# Substitutions in a nanobody against a heavy-metal-associated domain protein

The target was a heavy-metal-associated domain-containing protein from a Peptococcaceae bacterium.

Target sequence, possibly one domain of the protein: MSWYFQNKNQIDSALLIITNMSTKEDFLKIKNEFMSVEGIKDVKYYPSKRIQVLYDNGKITLQHLTMILDKTGYKYVKRACRNCMK

Starting nanobody, numbered sequentially rather than by an antibody scheme: QVKLQQSGGGLVQPGGSLRLSCAASESISSSYYAGWYRQAPGNQRELVATISGIGNAHYADSVKGRFTISRDNAKNTVYLQMNNLEPGDTAVYYCNLLRLRPRPPPSDYWGQGTQVTVSS

Predicted complex (target, then binder):
């Protein structure tokens, strides 16, 4: 129950709306912050002030993502659901 | 439990400088964000500066160019160098460590607060 699950890295994603992200430079600052953290694999931009954060759920939790954002001065809408695009 | 001991505040004239220190009771590493926050009377606590484990720093717009955050992992200490101080910088300053270890959940640790007063 088992050795196989313990050896499987699972990549989760979170979609966040960053309300004061206005420019590509803002996105790059946010991406730089996340990419410096162990367990974060990628940060993707989507229109309408959205980002998708890809992370190893054995190393990073959704709570970590929001705590990191709190330290950057960027504001987000807490609709944190792993795959919530609806 | 991480304990944070702050020092270095006080009274200073406008244009002056202070260096705040925050010593941690355990080794700090690349899995820690460190930061300084401040709170003036009647206001909510606000971010001043943060630094990641690999040295990426972020500053509030109001302090950019005047304040510098740094960390010395050998001394388990985080610093805030405050130059060209203004009356609007008057506040209680708090240091913060965020531990980003997966399991147990992340933990925020706060120092006791240090008064900084900028007055002629």
């Amino acid at each position: 129950m088992s050795w196989y699950f313990q050896n499987k890295n699972q990549i989760d994603s979170a979609l966040l709306i960053i309300t004061n992200m206005s420019t590509k430079e803002d996105f790059l600052k946010i991406k730089n912050e996340f990419m410096s953290v162990e367990g974060i694999k990628d940060v993707k931009y989507y229109p309408s002030k959205r980002i998708q954060v890809l992370y190893d759920n054995g190393k990073i939790t959704l709570q970590h993502l929001t705590m990191i954002l709190d330290k950057t001065g960027y504001k987000y809408v807490k609709r944190a659901c792993r795959n919530c695009m609806k | 439990q991480v304990k944070l001991q702050q020092s270095g505040g006080g009274l200073v004239q406008p244009g002056g400088s202070l260096r705040l220190s925050c010593a941690a009771s355990e080794s700090i590493s690349s899995s820690y964000y460190a930061g300084w926050y401040r709170q003036a009377p009647g206001n909510q606590r606000e971010l001043v500066a943060t630094i990641s484990g690999i040295g990426n720093a972020h500053y509030a717009d109001s302090v950019k160019g005047r304040f510098t955050i740094s960390r010395d992992n050998a001394k388990n200490t985080v610093y805030l160098q405050m130059n060209n101080l203004e009356p609007g910088d008057t506040a209680v300053y708090y240091c913060n460590l965020l531990r980003l270890r997966p399991r147990p959940p992340p933990s925020d640790y706060w120092g006791q607060g240090t008064q900084v007063t900028v007055s002629s």

All structures and effects on binding described here came from computational prediction, and none was measured in a laboratory.

## D108E

With D108E included, the nanobody was predicted to outbind the starting design. Asp108, in the binder's CDR3, had only grazed target Met67 and Lys71. Glu108 formed a salt bridge with Lys71, probably because its extra methylene brought the carboxylate within reach.

Elsewhere, binder Ser52 and Asn56 gained hydrogen bonds to target Glu33, and binder His58 settled against target Gly73, while binder Leu47 lost contact with Lys71. This candidate became the working design.

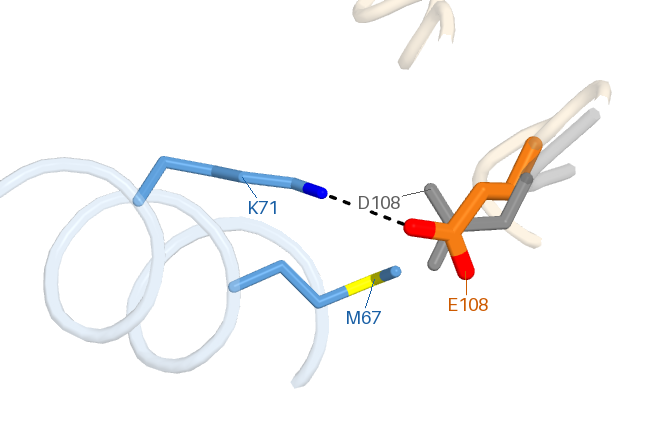
D108E beside target Met67 and Lys71, with the old side chain in gray, the new one in orange and target residues in blue. These views use one predicted model apiece and draw its polar contacts as dashes; a bond that most other predictions lack is treated as absent in the text.

## R103G

R103G made no real difference to predicted complex formation. Arg103 in CDR3 had no consistent partner on the target, and glycine merely brushed target Gly58 and Lys59. The neighboring binder Pro104 lost contact with target Thr61. The arginine side chain seemed to contribute little, and the working design stayed unchanged.

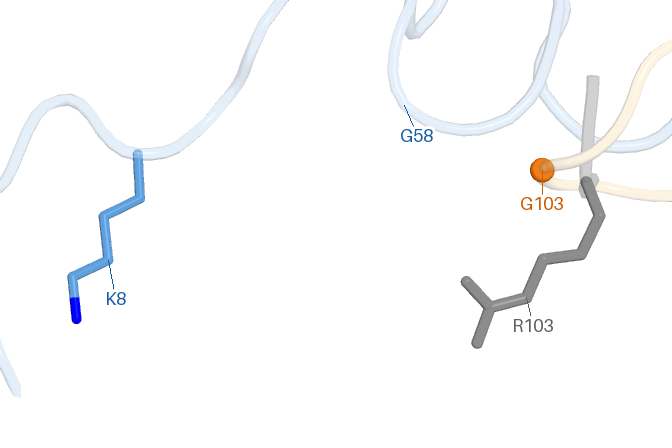
R103G with target Lys8 and Gly58.

## P104Y

The P104Y candidate was modelled as beneficial. Pro104 in CDR3 had rested against target Thr61, whereas Tyr104 made a backbone hydrogen bond to target His64. Replacing proline frees a backbone NH and relaxes the local geometry, which may have let the loop fit better.

Nearby, the backbone of binder Arg101 bonded to His64, binder Pro102 met target Glu38, and binder Arg103 paired its backbone with that of target Lys59. Binder Leu100 gave up its contact with target Val37. P104Y was carried forward.

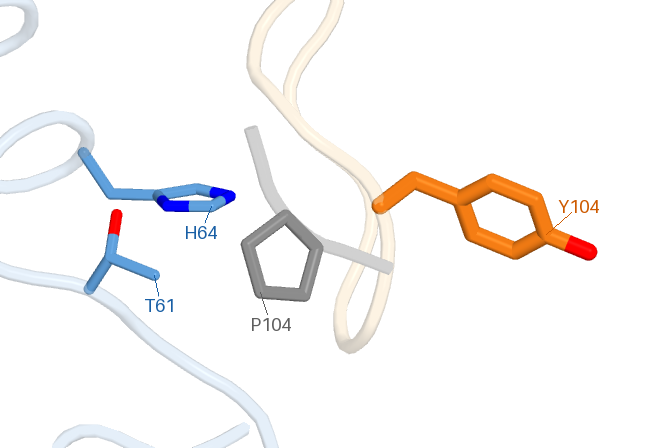
P104Y with target Thr61 and His64.

## Y33L+L98R+R101Y+R103Q

Per the model, Y33L+L98R+R101Y+R103Q probably impaired recognition severely, and no reliable binding pose emerged. In the working design, CDR1 Tyr33 hydrogen-bonded to target Glu33 and lay against Ile68 and Lys71. In CDR3, Leu98 covered target Met67 and Lys71, while Arg101 and Arg103 made backbone bonds to His64 and Lys59.

Leucine could not supply the tyrosine's hydroxyl, and arginine at 98 would have put positive charge near Lys71. Either could have hurt, but the substitutions were not separated, and the set was dropped.

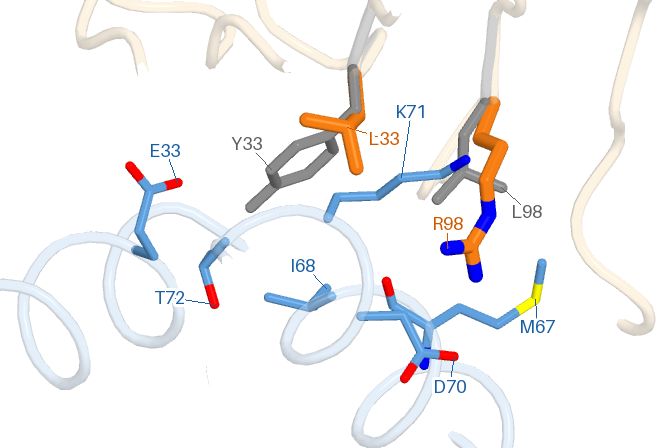
Y33L and L98R laid onto the earlier design's pose, with target Glu33, Met67, Ile68, Asp70, Lys71 and Thr72.

## R103K

With R103K in place, the binder was expected to track the working design closely. Lysine preserved both the backbone pairing and the packing that Arg103 had with target Lys59. The close approach of like charges disappeared, without evident benefit. A contact made through the main chain can tolerate a side-chain swap, which probably explained the result. The substitution was not kept.

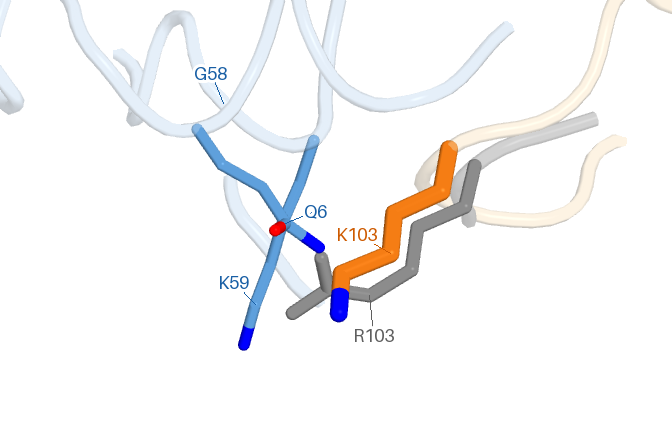
R103K with target Gln6, Gly58 and Lys59.

## Y33Q+I54H+L98I+L100N

Y33Q+I54H+L98I+L100N brought a large predicted loss in complex formation, and the nanobody docked differently. Previously, binder Tyr33, Leu98 and Leu100 had together covered target His64, Met67, Ile68 and Lys71, while CDR2 Ile54 sat against target Asn32, Glu33 and Ser36.

In the new pose, Gln33, Ile98 and Asn100 gathered around the target stretch from Thr61 to Gln63, and His54 only skimmed target Asn57. Making several hydrophobic contact residues polar may have undone the original fit, although no single substitution could be blamed. The working design was retained.

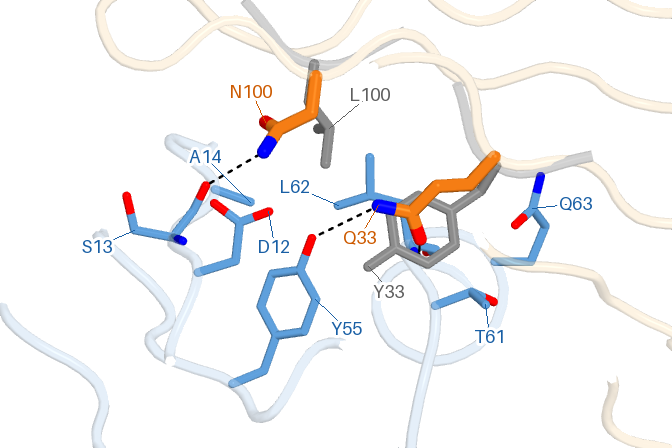
Y33Q and L100N, with the old binder laid onto the new pose near target Asp12, Ser13, Ala14, Tyr55, Thr61, Leu62 and Gln63.

## R103G with Tyr104 present

Modelled on the working design that now carried Tyr104, R103G proved inconsequential. Glycine kept the backbone pairing with target Lys59 while shedding both the arginine's packing and its like-charge proximity to that residue. Binder Arg101 also lost its backbone bond to target His64, at no apparent net cost. Position 103 again seemed to work through its main chain, and the substitution was not adopted.

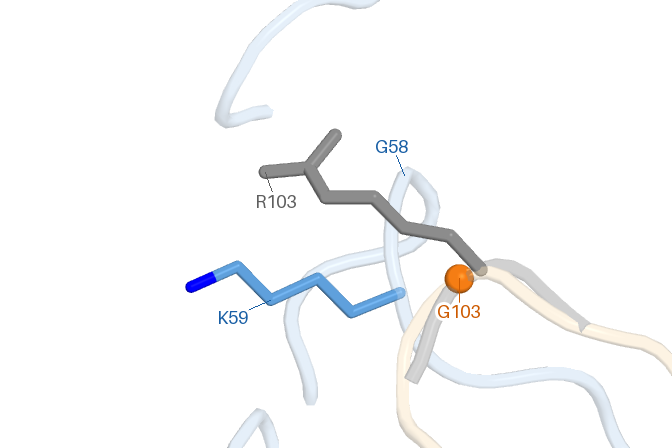
R103G with target Gly58 and Lys59.

## Y33R

According to the model, Y33R probably did major damage to recognition. The binder's Tyr33 had offered its hydroxyl to target Glu33 and its ring to Ile68 and Lys71. Arginine kept none of this and hydrogen-bonded to target Ser36 instead.

A nearby glutamate might make arginine look attractive, but no salt bridge formed. The site appeared to need a flat, largely nonpolar side chain with a polar tip, and a positive charge may have sat poorly near Lys71. Tyr33 stayed.

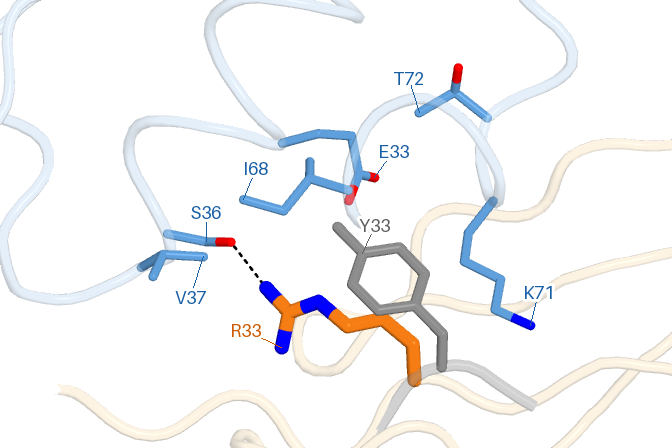
Y33R with target Glu33, Ser36, Val37, Ile68, Lys71 and Thr72.

## P102A

Carrying P102A, the nanobody was predicted to bind better than the working design. Alanine at this CDR3 position touched target Glu38 and Lys59 just as proline had, so the contacts did not explain the gain. Releasing the proline's backbone constraint may have eased the loop's fit. P102A joined the working design.

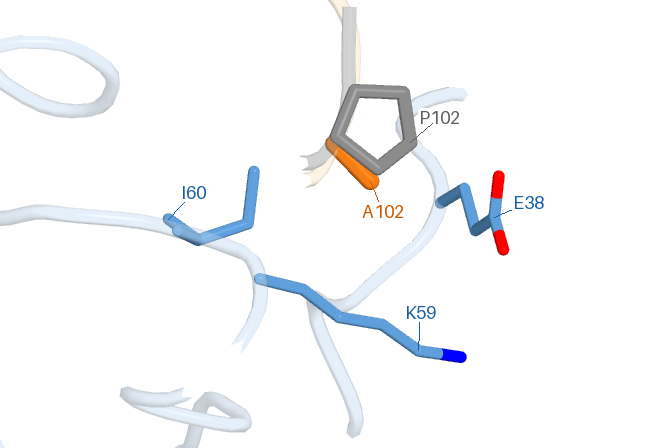
P102A with target Glu38, Lys59 and Ile60.

## Y104T

The computed consequence of Y104T was a loss in binding. Threonine retained the backbone hydrogen bond that binder Tyr104 made to target His64, leaving no contact change to account for the result. Tyrosine may have supported the loop's shape better than a small, beta-branched residue could. Simply removing proline was therefore perhaps not the whole benefit at this position, and Tyr104 was kept.

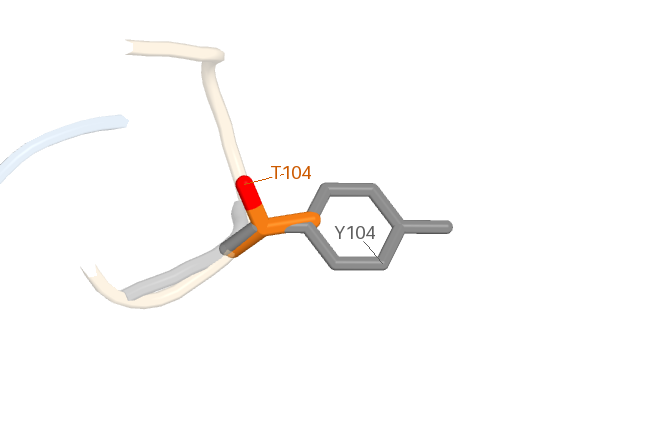
Y104T, with no target residue close enough to be drawn.

## T50I

The modelled verdict on T50I was strongly detrimental, with no dependable pose for the complex. Thr50 in CDR2 had nestled against target Lys71 and hydrogen-bonded to its backbone. Isoleucine is also beta-branched, but it is larger and lacks the hydroxyl. It probably removed that bond and crowded a snug site, so the candidate was discarded.

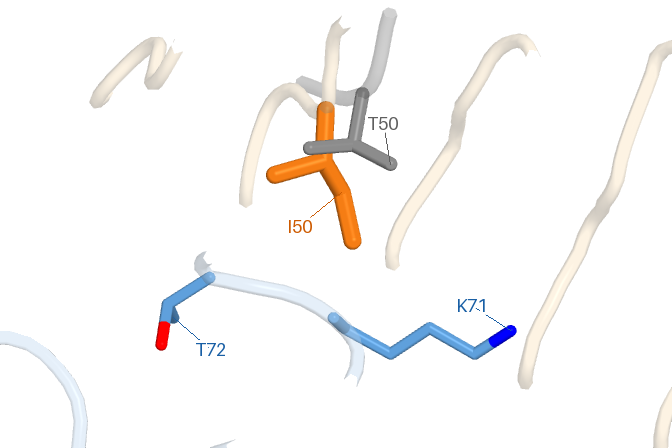
T50I with target Lys71 and Thr72.

## H58Y

Per the model, H58Y probably enhanced recognition. His58 in CDR2 had lain against target Thr72 and Gly73. Tyrosine kept the Thr72 contact and reached target Glu33, both touching it and hydrogen-bonding to it. Binder Tyr33 also gained packing against that glutamate.

The longer aromatic side chain seemed well suited to spanning these neighboring parts of the target surface. H58Y was carried forward.

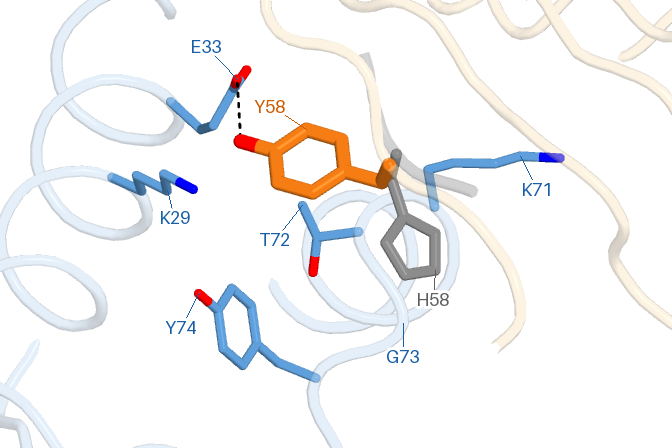
H58Y with target Lys29, Glu33, Lys71, Thr72, Gly73 and Tyr74.

## R101G

With R101G included, the binder was expected to fall far short of the working design. Arg101 in CDR3 had made a backbone hydrogen bond to target His64, which glycine only grazed. Binder Arg103 also lost all contact with target Lys59, including the backbone pairing.

The His64 bond had disappeared harmlessly in an earlier candidate, so its loss alone was an unlikely explanation. More plausibly, glycine loosened the loop and displaced the residues after it. Arg101 was retained.

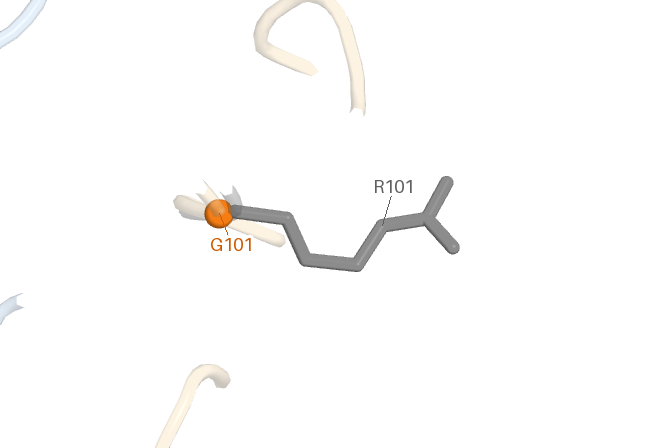
R101G, with no target residue near enough to be drawn.

## Y33F+S52R+I54T+Y104E

For Y33F+S52R+I54T+Y104E, the prediction was a large loss, and the model could not place the nanobody with confidence. Binder Tyr33 and Ser52 had both hydrogen-bonded to target Glu33, Ile54 had covered target Asn32, Glu33 and Ser36, and Tyr104 had bonded through its backbone to His64.

The candidate removed the hydroxyls at 33 and 52, added bulk at 52, shrank the hydrophobic side chain at 54 and put a negative charge in CDR3. Disruption around target Glu33 was a reasonable suspect, but the individual effects remained unknown. None of these substitutions was kept.

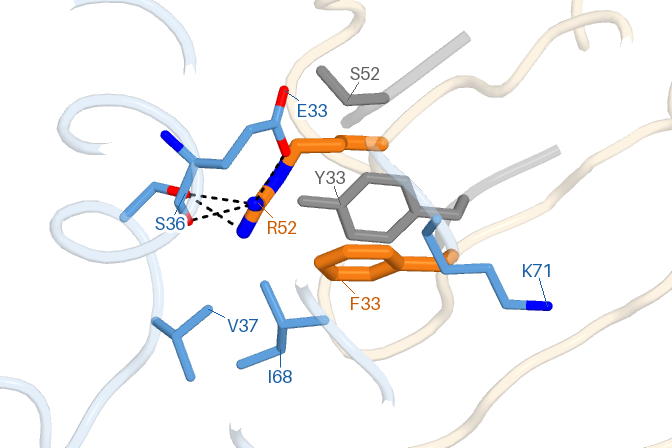
Y33F and S52R with target Glu33, Ser36, Val37, Ile68 and Lys71.

## L98D

L98D was computed to be highly detrimental. Like Leu98, the aspartate touched target Met67 and Lys71, and it even formed a salt bridge with the lysine. However, binder Glu108 lost its own bridge to Lys71, while binder Leu100 picked up contact with Met67.

The candidate thus traded one ion pair for another, and it probably paid heavily for placing a carboxylate against a greasy patch. Leu98 stayed.

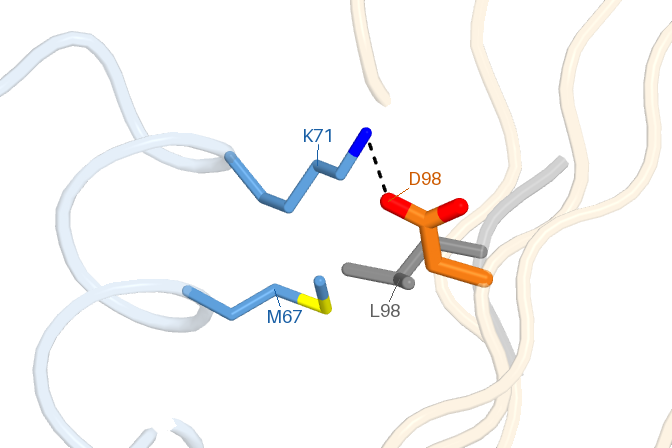
L98D with target Met67 and Lys71.

## Y32Q+G53K+A57L+R103G

In the model, Y32Q+G53K+A57L+R103G probably improved recognition. Binder positions 32, 53 and 57 had previously made no consistent target contact. Now CDR1 Gln32 hydrogen-bonded to target Ser36 and touched Val37, and CDR2 Leu57 made a backbone bond to target Lys29. Lys53 still had no lasting partner. Gly103 kept the backbone pairing with target Lys59 but gave up the arginine's other contacts, which by then included a salt bridge to Glu38.

Elsewhere, binder Tyr33, Leu47 and Asn56 gained packing against target Thr72, Lys71 and Lys29, respectively. Binder Tyr58 let go of Glu33, and Arg101 lost its bond to His64. Broader coverage of the helix bearing Lys29 and Ser36 may have outweighed these losses. R103G alone had been neutral in earlier backgrounds, but no substitution could be individually credited. The whole set was adopted.

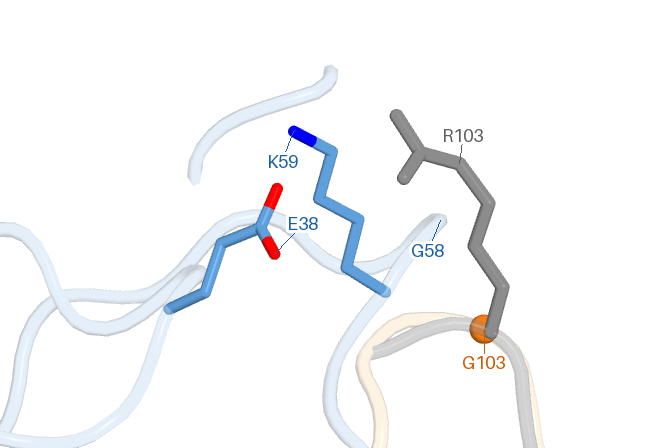
R103G with target Glu38, Gly58 and Lys59.

## The final design and what the predictions favored

The best design overall combined Y32Q+G53K+A57L+H58Y+P102A+R103G+P104Y+D108E. Its interface was modelled with confidence, and it was predicted to bind far better than the starting nanobody.

Final sequence: QVKLQQSGGGLVQPGGSLRLSCAASESISSSQYAGWYRQAPGNQRELVATISKIGNLYYADSVKGRFTISRDNAKNTVYLQMNNLEPGDTAVYYCNLLRLRAGYPPSEYWGQGTQVTVSS

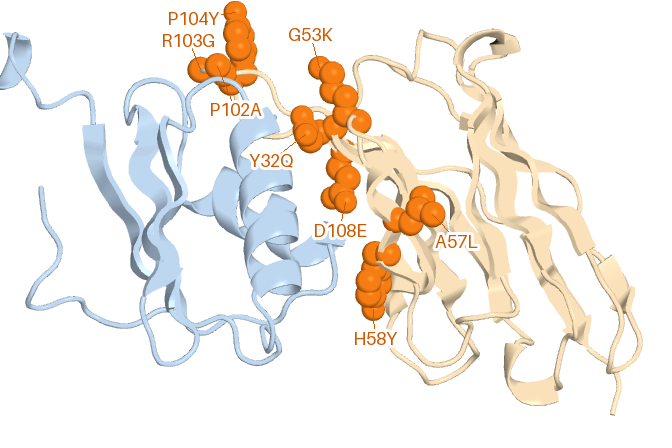
The final complex, with the target in pale blue, the binder in pale orange and side chains that differ from the start as orange spheres.

The predictions favored a binder that enclosed target Lys71. Binder Tyr37 and Asn96 hydrogen-bonded to it, the small hydroxyl-bearing Thr50 engaged its backbone, and Glu108 had the reach for a salt bridge. The adjacent target surface of His64, Met67 and Ile68 was matched by nonpolar Leu98, Leu100 and Pro106.

Target Glu33 was best served by neutral hydrogen-bond donors at binder positions 33, 52 and 56, with Tyr33 also reaching across to Ile68 and Lys71. Ile54 covered the same helix as Glu33, and Gln32 and Leu57 extended the contact along it. Tyrosine was preferred over histidine at 58, although its bond to Glu33 did not persist.

The CDR3 tip met target Lys59 and His64 largely through its backbone. There the predictions favored arginine over glycine at 101, alanine over proline at 102 and tyrosine at 104, while 103 accepted arginine, lysine or glycine. The clearest things to avoid were charge in place of Tyr33 or Leu98, a larger nonpolar residue at 50, and glycine at 101.